The binder covers a patch of β-strands with exposed aromatic side chains, bordered by loops rich in charged residues and by a short stretch of helix. This surface belongs to an AraC family ligand binding domain-containing protein from Mitsuokella jalaludinii, and the binder is a nanobody. All structures and binding outcomes here come from computation, not measurement.

Target: MAIEEPGVLWRDGVYFYAASNFAKQHLFYPMWGATYELDSPYRIRRDYMDAYMIQYVARGALHFKLRGHHFVAKEGELVLLACREKNDYWSEGTARVKWFHFNGREVGPLLERIYETNGSGHMSTFFGARVEPLIDDILQGLMQ

Starting nanobody: EVQLVESGGGLVQAGGSLRLSCVASGITLGYEPSAWYRQPPGNERDWVATILADNTQYADSVKGRFTVSRDNAKNTLYLQMNSLEPEDTATYYCWDGDYSIWGQGTLVTVSS

In silico complex, binder last:
């Protein structure tokens, strides 16, 4: 039976991974994720979740408001965000996104280093499109 | 204001059954994974079962004996525990991925 989430037209997922205690202590580990087809009612407004997230835009656009800044991720781009902080994102019309939540002891420090170097968690077409197969591999791994 | 409340724990003899309930308020279950964990006395909190959409997953130690389910109309997660063993003795916690929130736990004691 499909769950009706507002603005989700279709999905492949959501797939969940129960990480071992070893993984939680020593690794970066994925937690759950999916491929979504979206329409304009789709919006997430979250104050806190003990996780981090990658959102990849496979088609269309996704708007973000993170750390008080608004930006748009377009086809081929991805966004790295900390769900432990207020995060707000929504589709611009129809869109296709691939996303997963993940965690790890060192993700926070790594994310801060990336934000410092890149200026934000928003990554352009050059990097995003090159990582799409890796995102697909992660999502397939969650399926097992 | 977001809250998960477990109930249904208690003392039961080996071979018996219990059904745990977890009522959510302030969030809507079903969009993110919901799960049951348990913490045996003096041990770490261990994963038991997860439900997301039509998919359910179970730890090997409970497969075939426990069933996780969800009633969206009641915003409630359930764990049906059958063929209980003394090793199932633990505090059982409800968890939901929205906000990554935990309930306060309900104690299950399985006697020989």

Numbering is sequential along each chain, with no antibody scheme, and residues belong to the binder unless marked as the target's. In the starting design, the first running best, Pro33, Trp47, Thr50, Gln57 and Trp95 gather around target Phe16.

## Mutant 1

Problem: What does Gly30Leu do in CDR1?

Solution: Predicted binding is essentially unchanged. Glycine grazes target Ile3, while leucine finds no lasting partner, and Tyr31 loses contact with target Pro6. The added bulk seems to have nothing to rest on, and Gly30 stays.

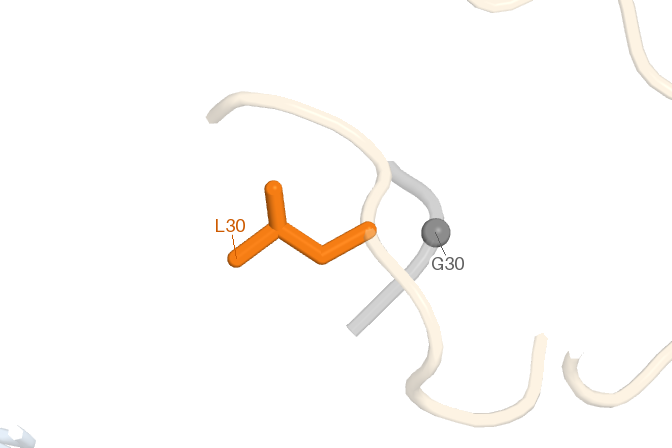
Gly30Leu is overlaid with the old side chain gray and the new orange; target residues, blue in other close-ups, are too distant to draw. Throughout, dashed lines are the polar contacts of just the one model drawn; the discussion ignores those that don't recur across predictions.

## Mutant 2

Problem: How does Asp54Met + Ser100Glu, spanning CDR2 and CDR3, fare?

Solution: The pair reduces predicted binding and is dropped. Beforehand, Asp54 hydrogen-bonds to the backbone of target Met1, and Ser100 to that of target Asp50. The mutant cannot be placed reliably. Glutamate may repel target Asp50, but either substitution could be responsible.

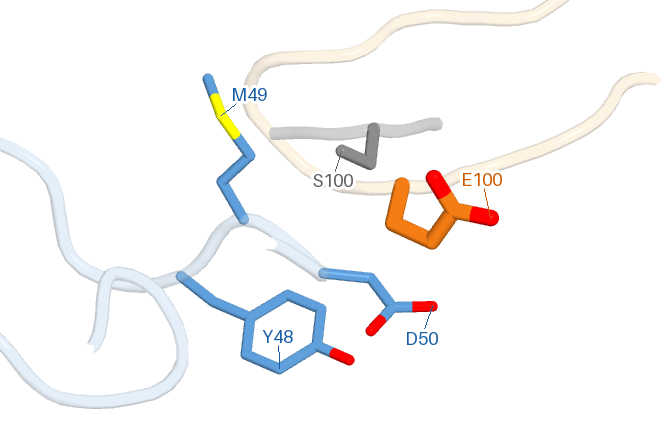
Ser100Glu is shown with target Tyr48, Met49 and Asp50.

## Mutant 3

Problem: What follows from Asn55Phe in CDR2?

Solution: Predicted binding stays about level, so Asn55 remains. The ring rests on target Val14, which asparagine only brushed. Asp98 and Ser100 gain hydrogen bonds to target Asp50, while Glu32 loses its bond to target Trp32. These changes may cancel.

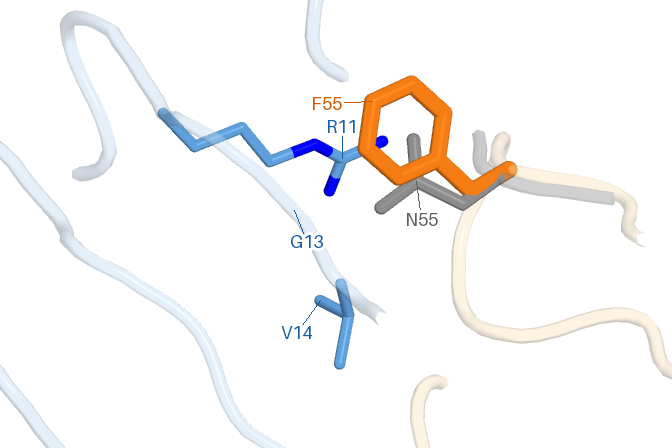
Asn55Phe is overlaid beside target Arg11, Gly13 and Val14.

## Mutant 4

Problem: What happens with Ala53Val + Tyr99Leu, in CDR2 and CDR3?

Solution: Predicted binding is improved, making this the running best. Both old residues only skimmed the target. Val53 now lies against target Arg11, whose long hydrocarbon stem can suit a nonpolar neighbor. Leu99 meets target Tyr48 and forms a backbone-to-backbone hydrogen bond with target Asp50. This mutant alone cannot divide the credit.

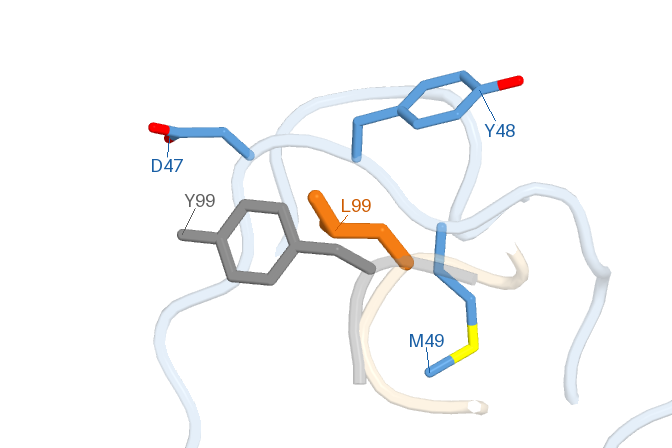
Tyr99Leu appears with target Asp47, Tyr48 and Met49.

## Mutant 5

Problem: How does CDR2 respond to Val53Tyr?

Solution: Predicted binding is reduced, and valine stays. Tyrosine contacts target Glu4 and Glu5 in place of target Arg11. The binder shifts, and Tyr31 loses its hold on target Ile3, Glu5 and Pro6. The larger ring may compete with Tyr31 for this loop.

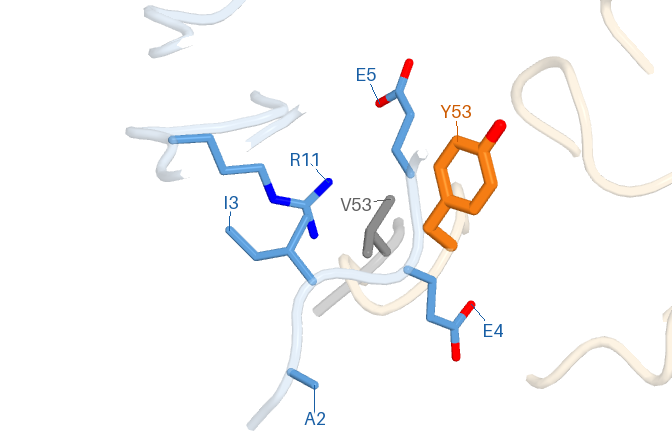
Val53Tyr is drawn with target Ile3, Glu4, Glu5 and Arg11.

## Mutant 6

Problem: What is the effect of Glu32Val + Pro33Leu in CDR1?

Solution: Predicted binding is greatly reduced, so neither is kept. Glu32 had a hydrogen bond to target Trp32 and a salt bridge to target Arg46, while Pro33 lay against target Phe16 and Trp32. No dependable arrangement emerges for the mutant. Lost polar contacts or an altered loop shape could each contribute.

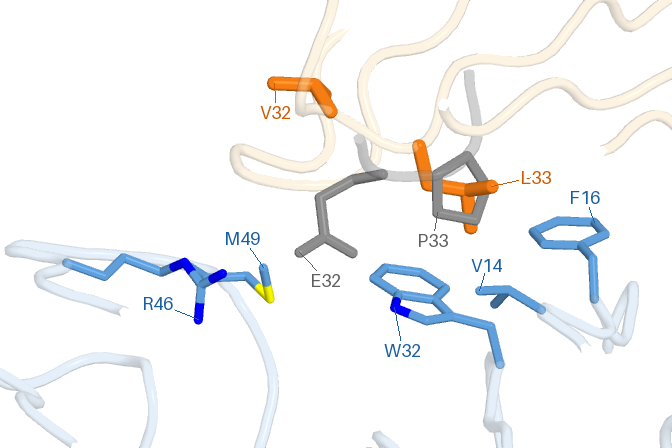
Glu32Val + Pro33Leu is shown with target Val14, Phe16, Trp32, Arg46 and Met49.

## Mutant 7

Problem: How does Ser100Lys in CDR3 compare with the running best?

Solution: It sharply reduces predicted binding and is discarded. Serine touches target Asp50 and hydrogen-bonds to its backbone, whereas the lysine mutant has no trustworthy placement. Lysine's charge complements aspartate, so the trouble may instead be its length.

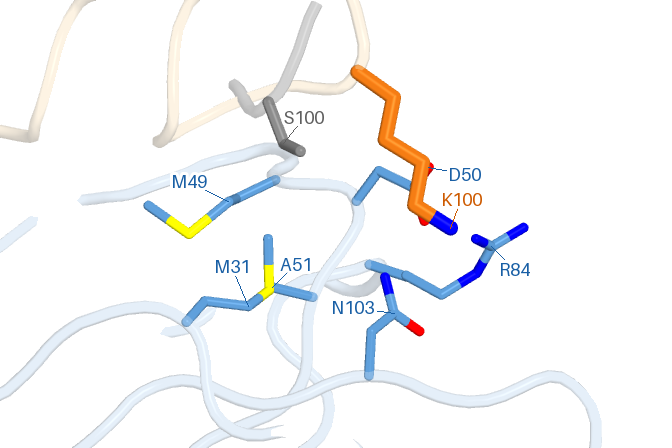
Ser100Lys is overlaid on the earlier pose near target Met49, Asp50, Ala51 and Arg84.

## Mutant 8

Problem: What does Thr50Ser do in CDR2?

Solution: Predicted binding is much reduced, and Thr50 stays. Threonine presses against target Phe16; with serine, the modelled complex becomes uncertain. Serine lacks only a methyl group, suggesting that this group helps complete the nonpolar fit around the ring.

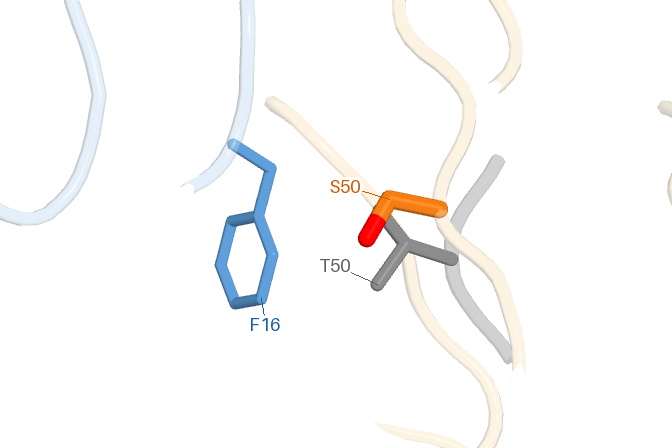
Thr50Ser appears beside target Phe16.

## Mutant 9

Problem: What comes of Val53Ala, which restores the starting CDR2 residue?

Solution: The reversal reduces predicted binding. Alanine scarcely reaches target Arg11. Tyr31 also loses target Ile3, and Leu99 its bond to target Asp50, although Glu32 and Gln57 gain contacts. Because Leu99 is still present, this isolates a contribution from Val53, which is kept.

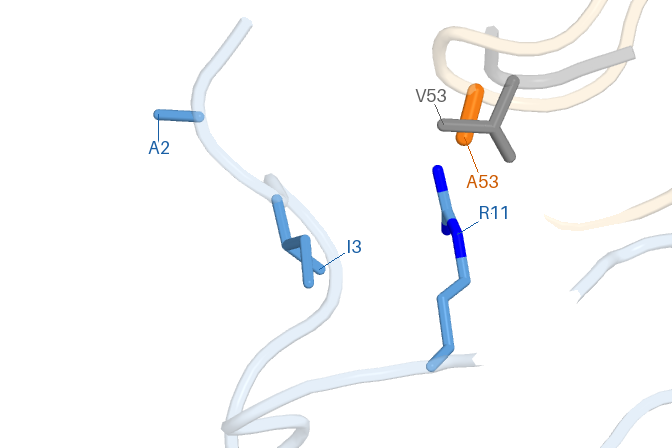
Val53Ala is drawn with target Ala2, Ile3 and Arg11.

## Mutant 10

Problem: How does Glu32Tyr in CDR1 fare?

Solution: Predicted binding is improved, and Tyr32 joins the running best. Glutamate's bonds to target Trp32 and Arg46 give way to a hydrogen bond with target Glu5 and packing against target Trp99. Tyrosine plausibly suits this mixed surface by offering both a ring and a hydroxyl. Tyr31 also gains contact with target Glu4, while Asp46 hydrogen-bonds to target Asn21 and Gln57 to the backbone of target Phe16.

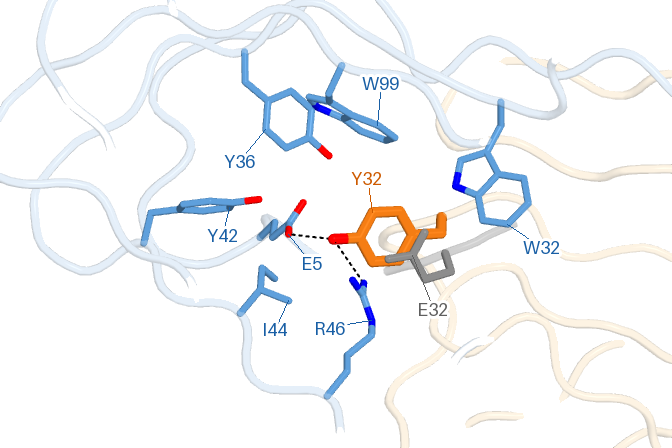
Glu32Tyr is shown with target residues including Glu5, Trp32, Arg46 and Trp99.

## Mutant 11

Problem: What happens with Gln57Phe in CDR2?

Solution: Predicted binding is strongly reduced, so Gln57 remains. Phenylalanine touches target Phe16 but cannot replace glutamine's hydrogen bond to that residue's backbone. Asp98 and Ser100 also lose their bonds to target Arg46 and Asp50, respectively. New packing, including Leu52 on target Val14, apparently cannot compensate.

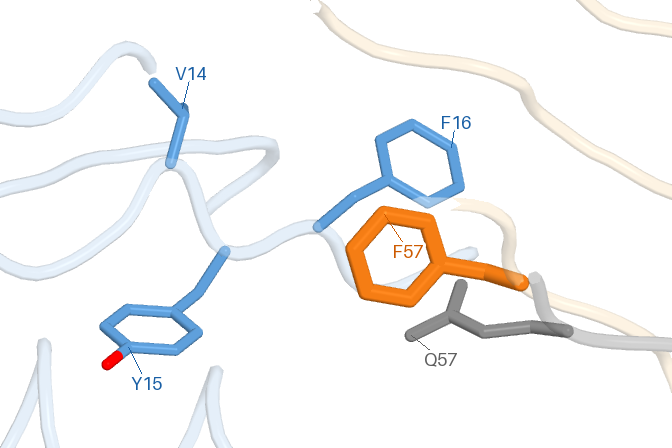
Gln57Phe appears with target Val14, Tyr15 and Phe16.

## Mutant 12

Problem: What does Val53Ala do now that Tyr32 is present?

Solution: This time predicted binding is greatly reduced, and valine is again kept. Val53 rests on target Arg11, while the alanine mutant settles into no convincing position. With alanine and tyrosine both behind valine, an intermediate size seems to fit best.

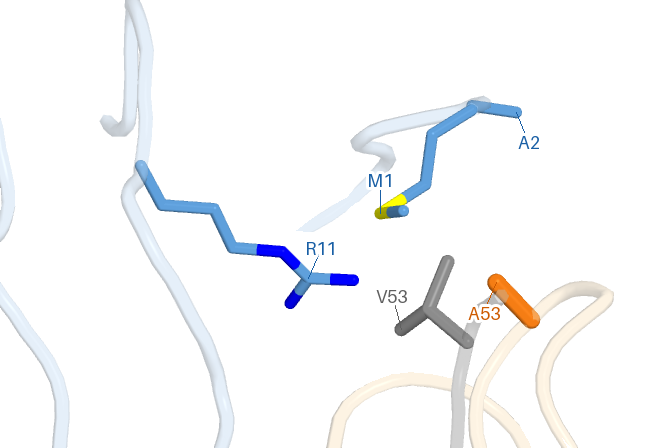
Val53Ala is shown near target Met1, Ala2 and Arg11.

## Mutant 13

Problem: What follows from Pro33Met in CDR1?

Solution: A large reduction in predicted binding leaves Pro33 in place. Methionine keeps proline's contacts with target Phe16 and Trp32, but not target Val14. The binder moves, gaining CDR2 contacts while Tyr31 loses target Glu4 and Tyr32 loses target Trp99. Proline's compact, rigid ring may position these neighboring tyrosines.

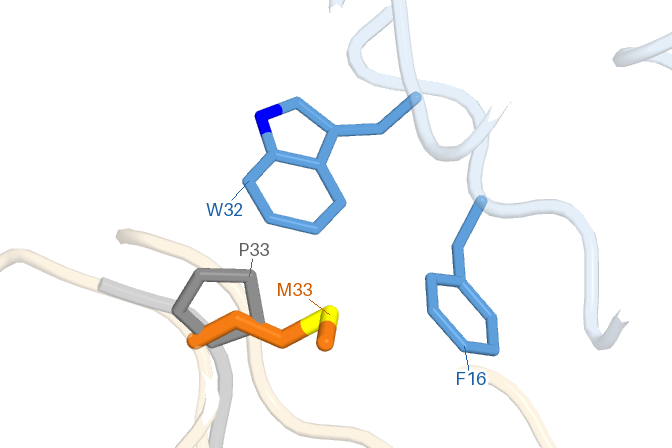
Pro33Met is overlaid beside target Phe16 and Trp32.

## Mutant 14

Problem: What is the effect of Asp98Ser in CDR3?

Solution: It improves predicted binding and enters the running best. Aspartate had a salt bridge and a backbone hydrogen bond to target Arg46; serine only brushes target Arg46 and Met49. Leu52 gains contact with target Phe16, but Asp46 loses target Asn21 and Ser100 loses target Asp50. The contacts do not readily explain the gain.

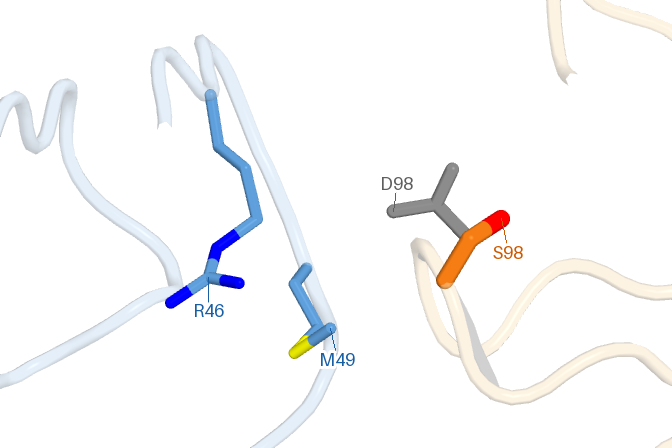
Asp98Ser is drawn with target Arg46 and Met49.

## Mutant 15

Problem: How does Leu52Ile + Gln57Phe in CDR2 compare?

Solution: Predicted binding is heavily reduced, and both are dropped. Residue 52 moves from target Phe16 to target Val14 and Trp32, and residue 57 again trades its hydrogen bond for packing. Tyr32 leaves target Glu5 and Trp99 for target Arg46 and Met49. Gln57Phe was costly alone, so isoleucine's own effect is unclear.

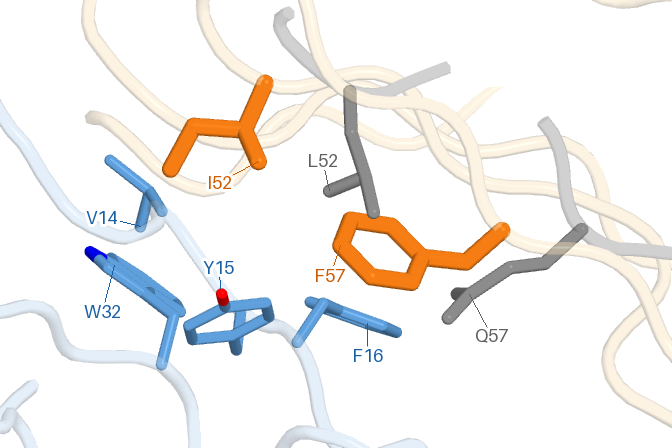
Leu52Ile + Gln57Phe appears with target Val14, Tyr15, Phe16 and Trp32.

## Mutant 16

Problem: What does Tyr31Val do in CDR1?

Solution: Predicted binding is about the same, and Tyr31 stays. Tyrosine lies along the target loop from Ile3 to Pro6; valine keeps only target Glu5 there, but its backbone hydrogen-bonds to target Arg11. Leu52, Val53 and Asn72 lose contacts, while Asp46 gains target Asn21 and Ser100 gains target Trp32. The exchanges may balance.

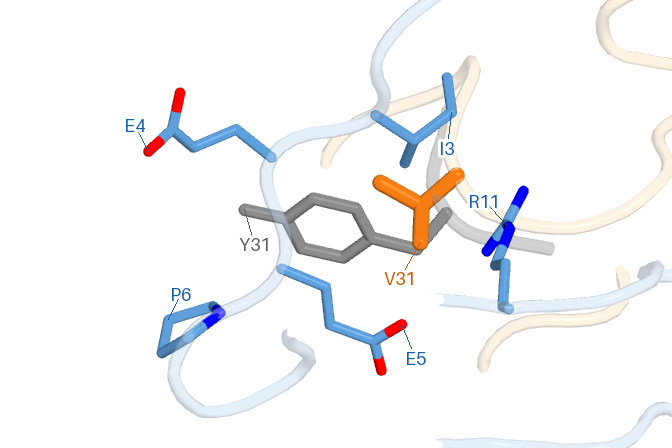
Tyr31Val is shown with target Ile3, Glu4, Glu5, Pro6 and Arg11.

## Mutant 17

Problem: What comes of combining Tyr31Val + Gln57Phe?

Solution: Together they greatly reduce predicted binding, and neither is adopted. The old side chains hydrogen-bonded to the backbones of target Glu4 and Phe16, and the mutant's placement is unresolved. The earlier single substitutions point to Gln57Phe as the likelier cause.

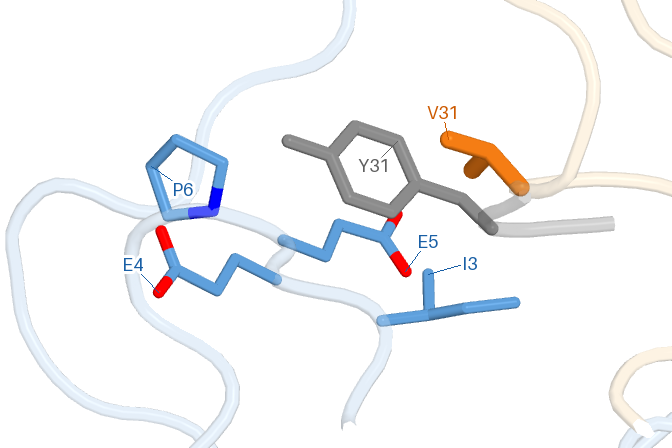
Tyr31Val is drawn beside target Ile3, Glu4, Glu5 and Pro6.

## Mutant 18

Problem: How does Thr28Ala + Gly97Glu, in CDR1 and CDR3, fare?

Solution: Predicted binding is severely reduced, so the running best stands. Thr28 only grazed target Ile3, and Gly97 target Trp32 and Met49. The mutant yields no reliable complex. Glutamate might crowd the interface or disturb a bend that glycine allows, but neither substitution is tested alone.

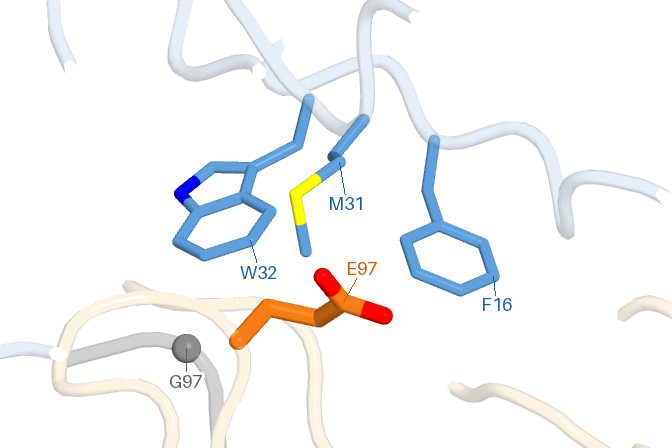
Gly97Glu is overlaid on the earlier pose near target Phe16, Met31 and Trp32.

## What the predictions favor

The best design is mutant 14, carrying Glu32Tyr + Ala53Val + Asp98Ser + Tyr99Leu. Its predicted binding is greatly improved over the start, and its interface is modelled with moderate confidence.

Final nanobody: EVQLVESGGGLVQAGGSLRLSCVASGITLGYYPSAWYRQPPGNERDWVATILVDNTQYADSVKGRFTVSRDNAKNTLYLQMNSLEPEDTATYYCWDGSLSIWGQGTLVTVSS

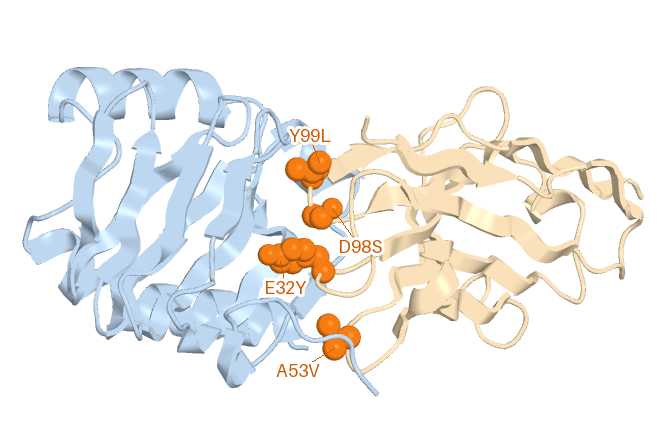
The final complex shows the target in pale blue and the binder in pale orange, with side chains that differ from the start as orange spheres.

The predictions favor a close nonpolar fit around target Phe16, supplied by Pro33, Trp47, Thr50, Leu52 and Trp95, with Pro33 and Trp95 also covering target Trp32. Polar anchors surround it: Gln57 bonds to the backbone of target Phe16, Glu44 to target Asn21, and Asp54 pairs with target Arg11.

Among the residues tried, they favor tyrosine at binder position 32 to reach target Glu5 and Trp99, a compact branched side chain at 53 against target Arg11, and small, neutral serine at 98. Leu99 ends up against target Arg46, though its own benefit is not isolated. Binder positions 30, 31 and 55 tolerate the nonpolar replacements tested singly.

They argue against replacing Pro33, trimming Thr50, shrinking or greatly enlarging Val53, and exchanging the amide of Gln57 for a phenyl ring. Long charged side chains also look unfavorable at binder position 100, and possibly at 97, where the evidence comes only from a paired substitution.